The binder covered a surface of strands and loops on a PASTA domain-containing protein from Candidatus Pelagibacter sp., where aromatic and methionine side chains lay among lysines and acidic residues. All structures and binding outcomes here were computed predictions, with no experimental measurement behind them.

Target sequence: MSVYEGMAMWASITTPNTRFEPKYTINLVVDDETASQLKSEGYNVKDMEEGPTITIKRNVSGPNEMIRKAPALMDKNKNVLDCLVGNGSKVRVQAKPWKMNKNGQAFQGLELQAVQVIDLVQYSGGDGDEFDVLDNESEVDEL

Starting binder, a 63-residue minibinder with two helices: NEELREIVFRIYRLLNQRIDQMMRRLRRRARGNSGERRAAERAIFELQNAIDDIFFKMMEALD

The predicted pose of the binder on its target:
Amino acid sequence: MSVYEGMAMWASITTPNTRFEPKYTINLVVDDETASQLKSEGYNVKDMEEGPTITIKRNVSGPNEMIRKAPALMDKNKNVLDCLVGNGSKVRVQAKPWKMNKNGQAFQGLELQAVQVIDLVQYSGGDGDEFDVLDNESEVDEL
Amino acid sequence: NEELREIVFRIYRLLNQRIDQMMRRLRRRARGNSGERRAAERAIFELQNAIDDIFFKMMEALD
Repeated sequence: MSVYEGMAMWASITTPNTRFEPKYTINLVVDDETASQLKSEGYNVKDMEEGPTITIKRNVSGPNEMIRKAPALMDKNKNVLDCLVGNGSKVRVQAKPWKMNKNGQAFQGLELQAVQVIDLVQYSGGDGDEFDVLDNESEVDEL
Repeated sequence: NEELREIVFRIYRLLNQRIDQMMRRLRRRARGNSGERRAAERAIFELQNAIDDIFFKMMEALD
């Protein structure tokens, strides 16, 4: 279990991002020291305009088509949050490292476990790129 | 099957090269911070991640 601090970008914590395979995800912009450490450990750190960034995710579908639950989202006091995490929010991300070998190729990554919001950036509902357009108000609010 | 593995690896490298070109082209064309530019940058970044996932799945299929 590892914890990383940084700036959140394009987060989908309480609902999954569905652009490709559905997943809960956060792109975490980290400082250069953290980026160097992650690269030295074999993680794929990519460049964004905001800085070096690592993607931390949890696929909705698990082994044998099991459905995984959303990662935990909480504030500084560990109170549960159910809100959008706007770009630029300062967060701490708890991740579970994984490693696999498939057909002679080594793979590794970070599974998203929990997000703690330290400084929330709120947008007036304008950062909905990660959600589909909802056409009706009868959507059931559960689980 | 080493031949199929090499084909998959070459495809992965080519896709990454094309994505890098797309990102550089985007950054050259747009100087401002328009929402359109940032939406395109996000889409390309998410495509990079999806290509990594596809590579994993292809190697898994060859396992």

Each mutant was made from, and compared with, the best design up to that point, called the reference.

Arg5Gln+Arg27Gly ranked higher than the start and became the reference. These helix 1 arginines had hydrogen-bonded to the target backbone at Asn103 and Asp47, respectively; Gln5 only grazed Asn103, and Gly27 made no lasting contact. The binder shifted, bringing its Phe9 and Tyr12 against target Phe107, and this aromatic packing may have outweighed the lost bonds.

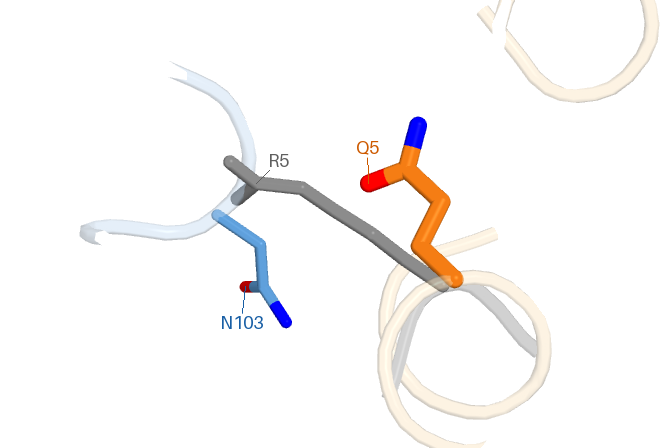
Arg5Gln near target Asn103, with the old binder overlaid on the new pose, the old side chain gray, the new one orange and the target blue. Each close-up shows one of several predicted models, with close polar atoms joined by dashes; the text counts only contacts that most of the models share.

Glu41Gln+Arg42Lys, in helix 2, improved predicted binding and was carried forward. Glu41 had sat near target Glu50, and Arg42 near target Arg19, both like-charge pairings. Neutral Gln41 instead hydrogen-bonded to target Trp10 and Glu50, while Lys42 formed a salt bridge with target Glu130. Relief of repulsion plausibly helped at either position.

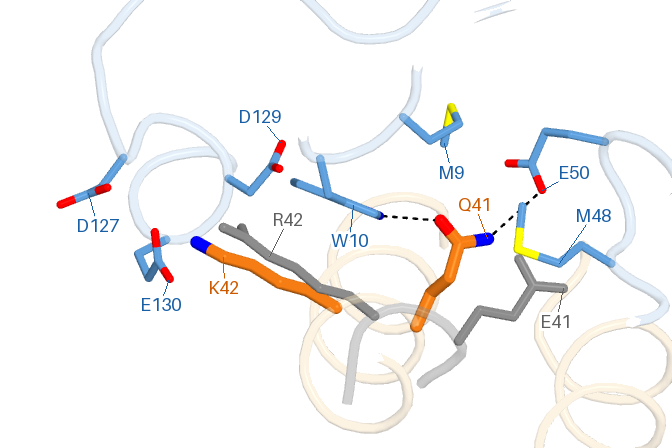
Glu41Gln+Arg42Lys with target Trp10, Met48, Glu50 and Glu130.

Met23Phe+Arg38Leu left predicted binding essentially unchanged, so the reference stayed. In helix 1, Phe23 added target Lys46 to the existing Met48 contact. In helix 2, Leu38 rested on target Trp10 as arginine had.

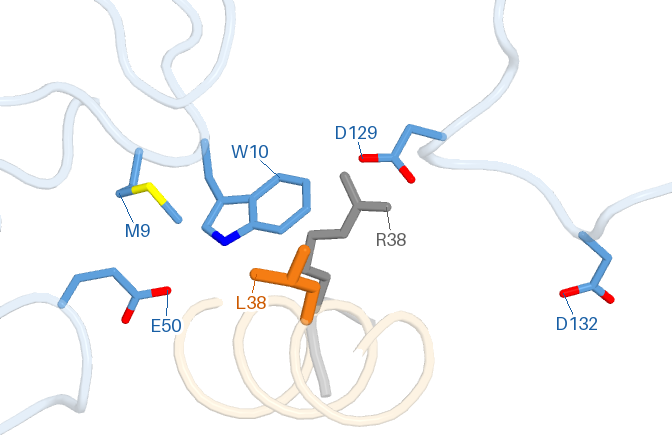
Arg38Leu beside target Met9, Trp10 and Glu50.

Met23Phe+Ala50Ile ranked lower. Phe23 behaved as before, and Ile50, in helix 2, still touched target Phe20, but binder Glu46 lost its hydrogen bond to target Asn17. Since Phe23 had been tolerated alongside Leu38, the bulkier, branched isoleucine was the likelier cause.

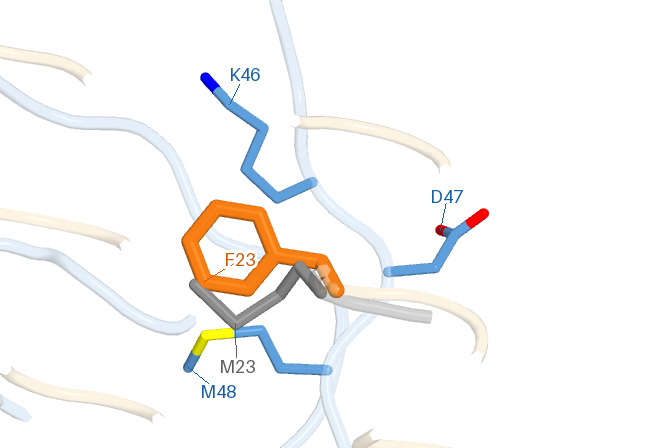
Met23Phe with target Lys46, Asp47 and Met48.

Glu6Arg+Phe56Pro was computed to be favorable and became the reference. Position 6 skimmed target Asn103 and Gln105 both before and after. Pro56 kept phenylalanine's contacts with target Met100 and Phe107 but gave up Trp98, while binder Phe9 and Met59 gained target Ala106 and Gln105, respectively. Proline usually disrupts helices, and the contacts did not clearly explain the gain.

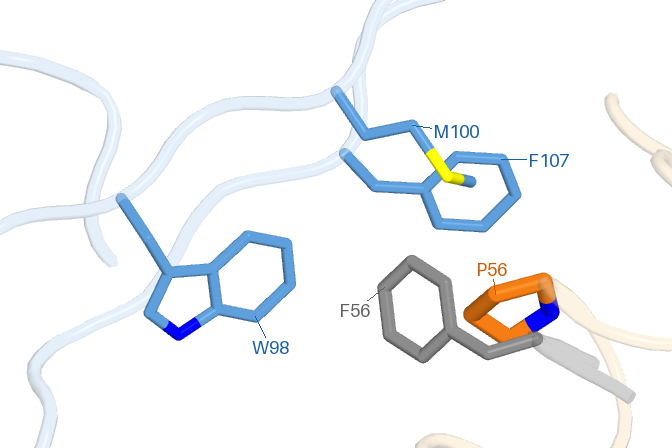
Phe56Pro among target Trp98, Met100 and Phe107.

Predicted binding fell with Met23His+Pro56Val. His23 retained methionine's contacts with target Lys46 and Met48, but Val56 touched target Met100 without reaching Phe107. The binder also shifted, and its Phe9 left target Ala106, suggesting a poorer fit against that strand.

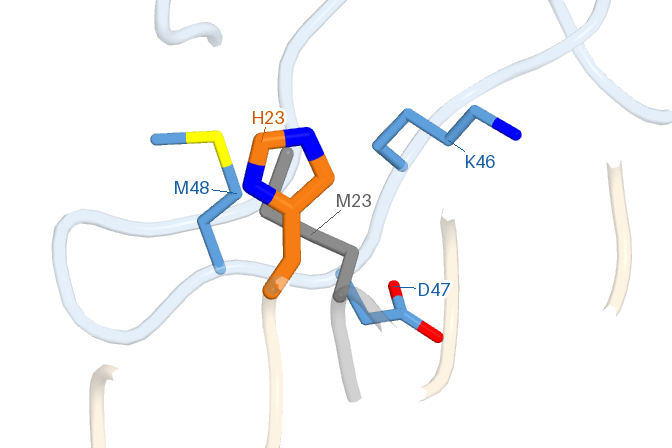
Met23His beside target Lys46, Asp47 and Met48.

Asp20Glu+Met23Thr was expected to reduce affinity sharply. Asp20, in helix 1, had formed a salt bridge with target Lys46; the longer glutamate lay near target Asp47 instead, apparently trading attraction for repulsion. The smaller Thr23 kept target Met48 but also lost Lys46.

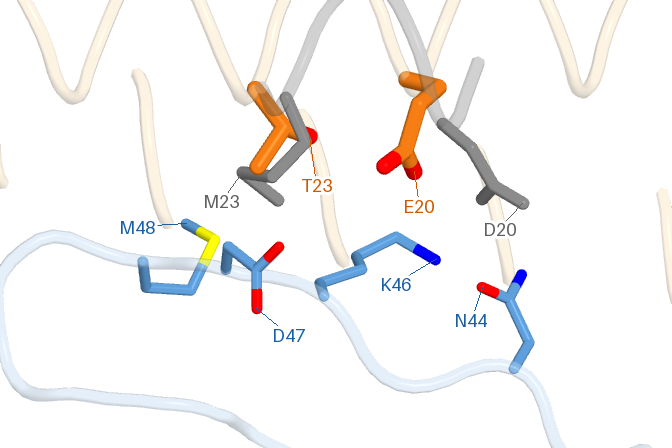
Asp20Glu+Met23Thr with target Asn44, Lys46, Asp47 and Met48.

Arg38Phe+Glu60Trp was predicted to be harmless but offered no advance, and was not kept. Phe38 added target Met9 to the Trp10 contact, and Trp60, late in helix 2, leaned on target Lys102, which glutamate had only brushed. Extra contact at these margins seemed to add little.

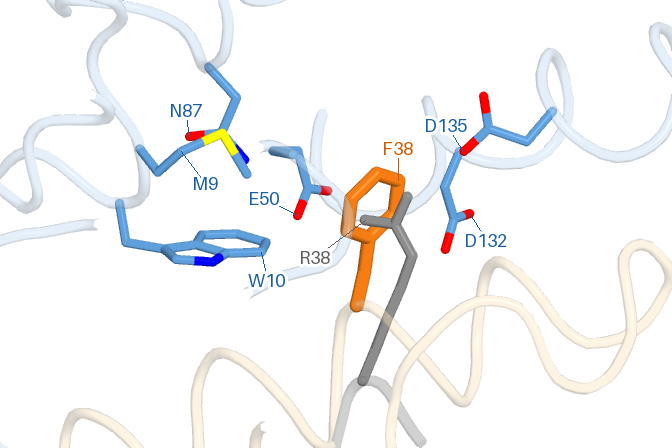
Arg38Phe near target Met9, Trp10 and Glu50.

Gln41Tyr+Glu60Asp was computed to be unfavorable. Tyr41 lay against target Trp10, Met48 and Glu49 and bonded to the Glu49 backbone, but glutamine's hydrogen bonds to Trp10 and Glu50 were gone. That loss may have outweighed a new salt bridge from Asp60 to target Lys102.

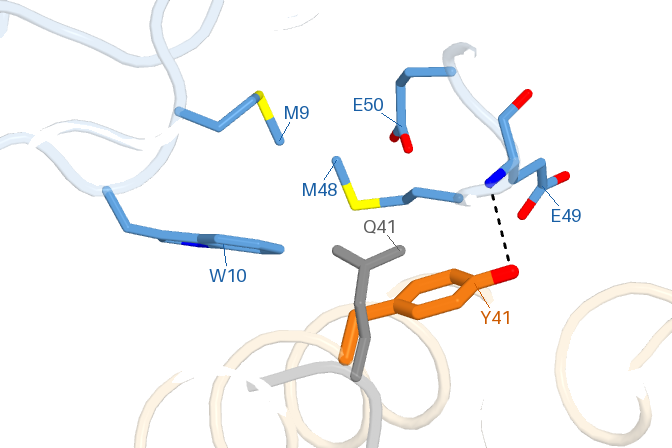
Gln41Tyr among target Trp10, Met48, Glu49 and Glu50.

Gln48Thr+Lys57Arg, both in helix 2, ranked far lower. Arg57 preserved the salt bridge to target Glu21, whereas Thr48 touched target Lys46 without glutamine's hydrogen bonds to Asn44 and Lys46. Threonine was probably too short to make them, although the replacements were not tested separately.

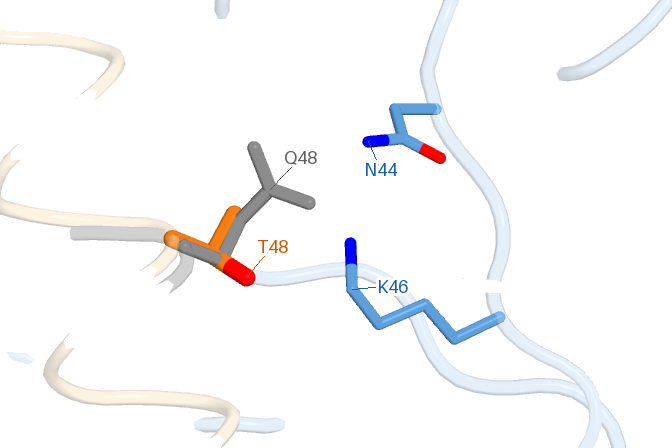
Gln48Thr facing target Asn44 and Lys46.

Gln5Leu+Tyr12Arg was predicted to be very harmful. In the reference, Gln5 hydrogen-bonded to target Asn103 and Tyr12 lay against target Phe107. Leucine lacks the polar group and arginine the ring, but the mutant could not be placed reliably, leaving its contacts unknown.

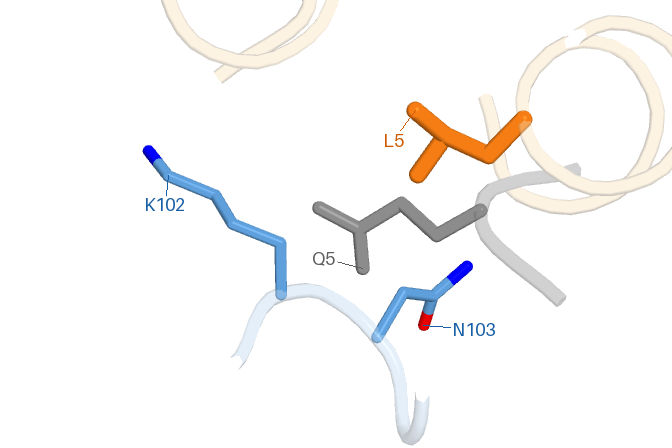
Gln5Leu with target Lys102 and Asn103.

Asp53Gln+Ile54Met reduced predicted binding. In helix 2, Gln53 removed a like-charge pairing with target Glu21 but forfeited aspartate's salt bridge to target Lys23. Met54 reached target Phe20, which isoleucine had not, and the binder shifted. The new packing apparently did not repay the lost charge pair and the contacts disturbed elsewhere.

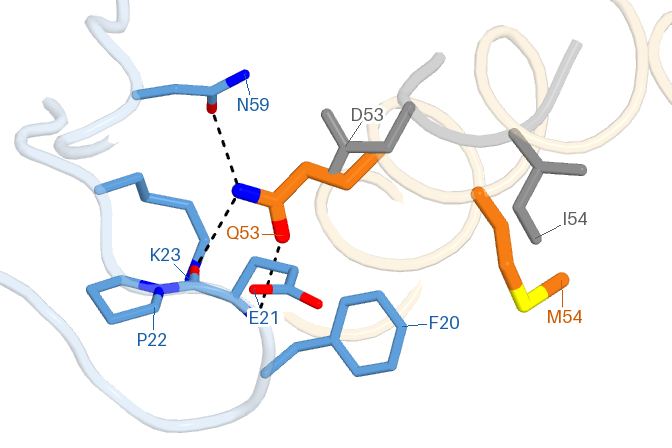
Asp53Gln+Ile54Met near target Phe20, Glu21, Lys23 and Asn59.

Asp20Ser+Phe45His ranked far below the reference, and no dependable binding arrangement emerged. Phe45, in helix 2, had nestled among target Trp10, Asn27, Lys46, Met48 and Thr53. A smaller, more polar ring might fill that site poorly, but serine also removed the charge that had paired with target Lys46.

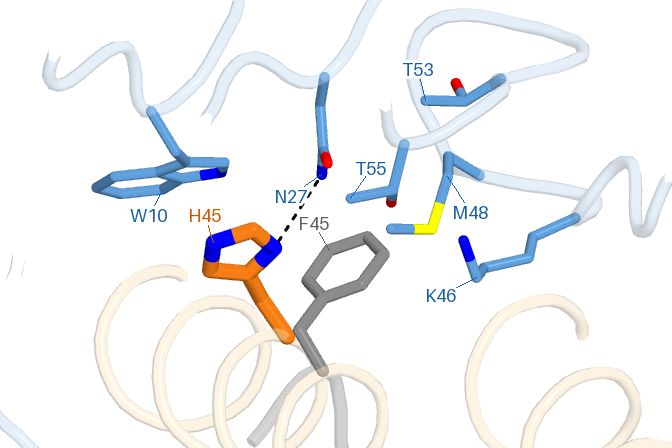
Phe45His with target Trp10, Asn27, Lys46, Met48 and Thr53.

A large loss of affinity was expected for Glu2Tyr+Lys57Tyr. At the start of helix 1, Tyr2 still touched target Asn103 but lacked the earlier backbone hydrogen bond. Tyr57 lost lysine's salt bridge to target Glu21 and found no stable partner. Either missing polar link could have mattered.

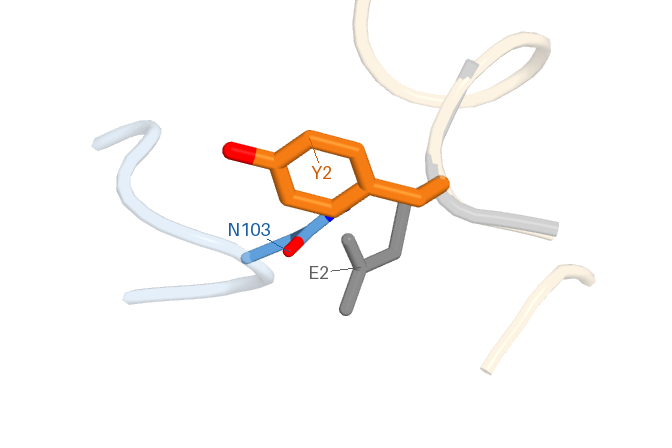
Glu2Tyr beside target Asn103.

Asp20Arg+Phe55Tyr was computed to be strongly unfavorable, with no trustworthy placement on the target. Arginine put a positive charge where aspartate had paired with target Lys46, and tyrosine added a hydroxyl to a helix 2 ring that had rested on target Phe107. Repulsion was a plausible but unconfirmed cause.

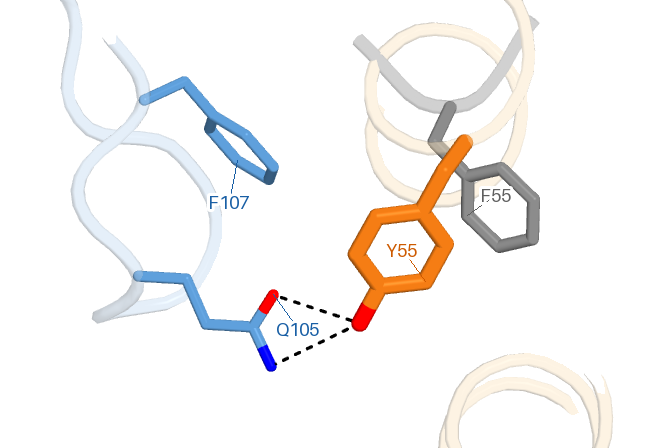
Phe55Tyr with target Gln105 and Phe107.

Arg24Lys+Arg38Lys ranked about level with the reference, which was retained. Lys24, in helix 1, touched target Asp47 more lightly than arginine had, and Lys38 stayed on target Trp10. Both replacements conserved charge and a long aliphatic stem, consistent with the lack of effect.

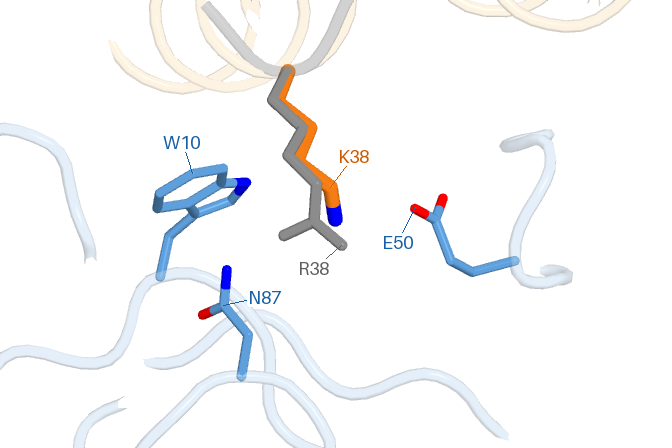
Arg38Lys near target Trp10, Glu50 and Asn87.

Phe9Leu+Glu46Lys greatly reduced predicted binding. The smaller Leu9 held target Gln105 and Phe107 but lost Ala106. Glu46 had bonded to target Asn17 and lain against Arg19; the lysine replacing it met target Glu142 instead, perhaps repelled by Arg19. The binder shifted, and its Glu2 separated from target Asn103.

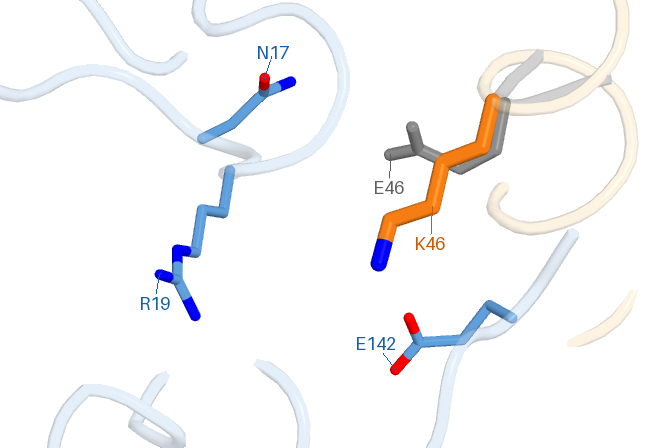
Glu46Lys with target Asn17, Arg19 and Glu142.

Asp20Trp+Arg38Val was predicted to be severely harmful, and its position on the target was uncertain. Because position 38 had accepted leucine, phenylalanine and lysine, suspicion fell on exchanging the salt bridge to target Lys46 for a bulky ring, though valine's poor helix propensity might have contributed.

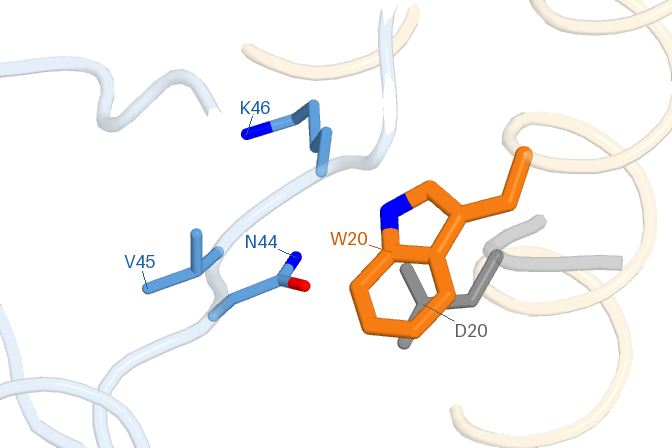
Asp20Trp with target Asn44, Val45 and Lys46.

The best design overall carried Arg5Gln+Glu6Arg+Arg27Gly+Glu41Gln+Arg42Lys+Phe56Pro. It ranked far higher than the start, and its interface was predicted with confidence.

Final binder sequence: NEELQRIVFRIYRLLNQRIDQMMRRLGRRARGNSGERRAAQKAIFELQNAIDDIFPKMMEALD

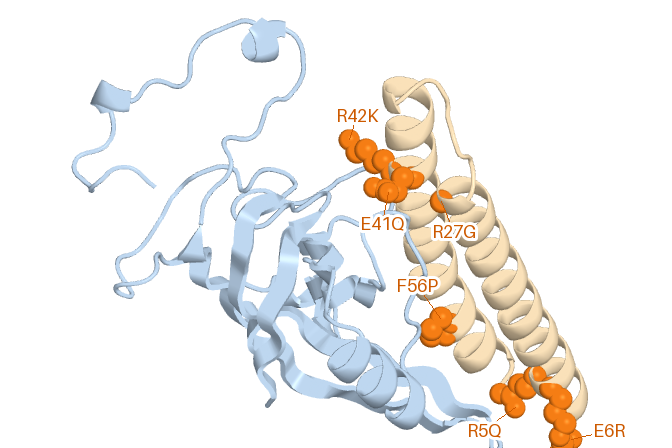
The whole final complex, with the target pale blue, the binder pale orange and side chains differing from the start as orange spheres.

The predictions favored a binder covering two largely nonpolar patches, although paired replacements left each residue's role an inference. Aromatic binder residues at 9, 12 and 55, with Pro56 and Met59, gathered around target Phe107. Binder Phe45 sat between target Trp10 and Met48, with a hydrophobic residue at 23 also covering Met48.

Around these patches, the predictions favored polar side chains of matching length and charge: Asp20 and Gln48 for target Lys46, neutral Gln41 for target Trp10 and Glu50, Glu46 for target Asn17 and Arg19, Asp53 for target Lys23, Lys57 for target Glu21, and Glu2 and Gln5 for target Asn103. Binder positions 24, 38 and 60 tolerated some variation. The changes to avoid were those seen in lower-ranking mutants: replacing Asp20 even with glutamate, shortening Gln48, enlarging Ala50, placing like charges together, and trading hydrogen bonds or salt bridges for bulk.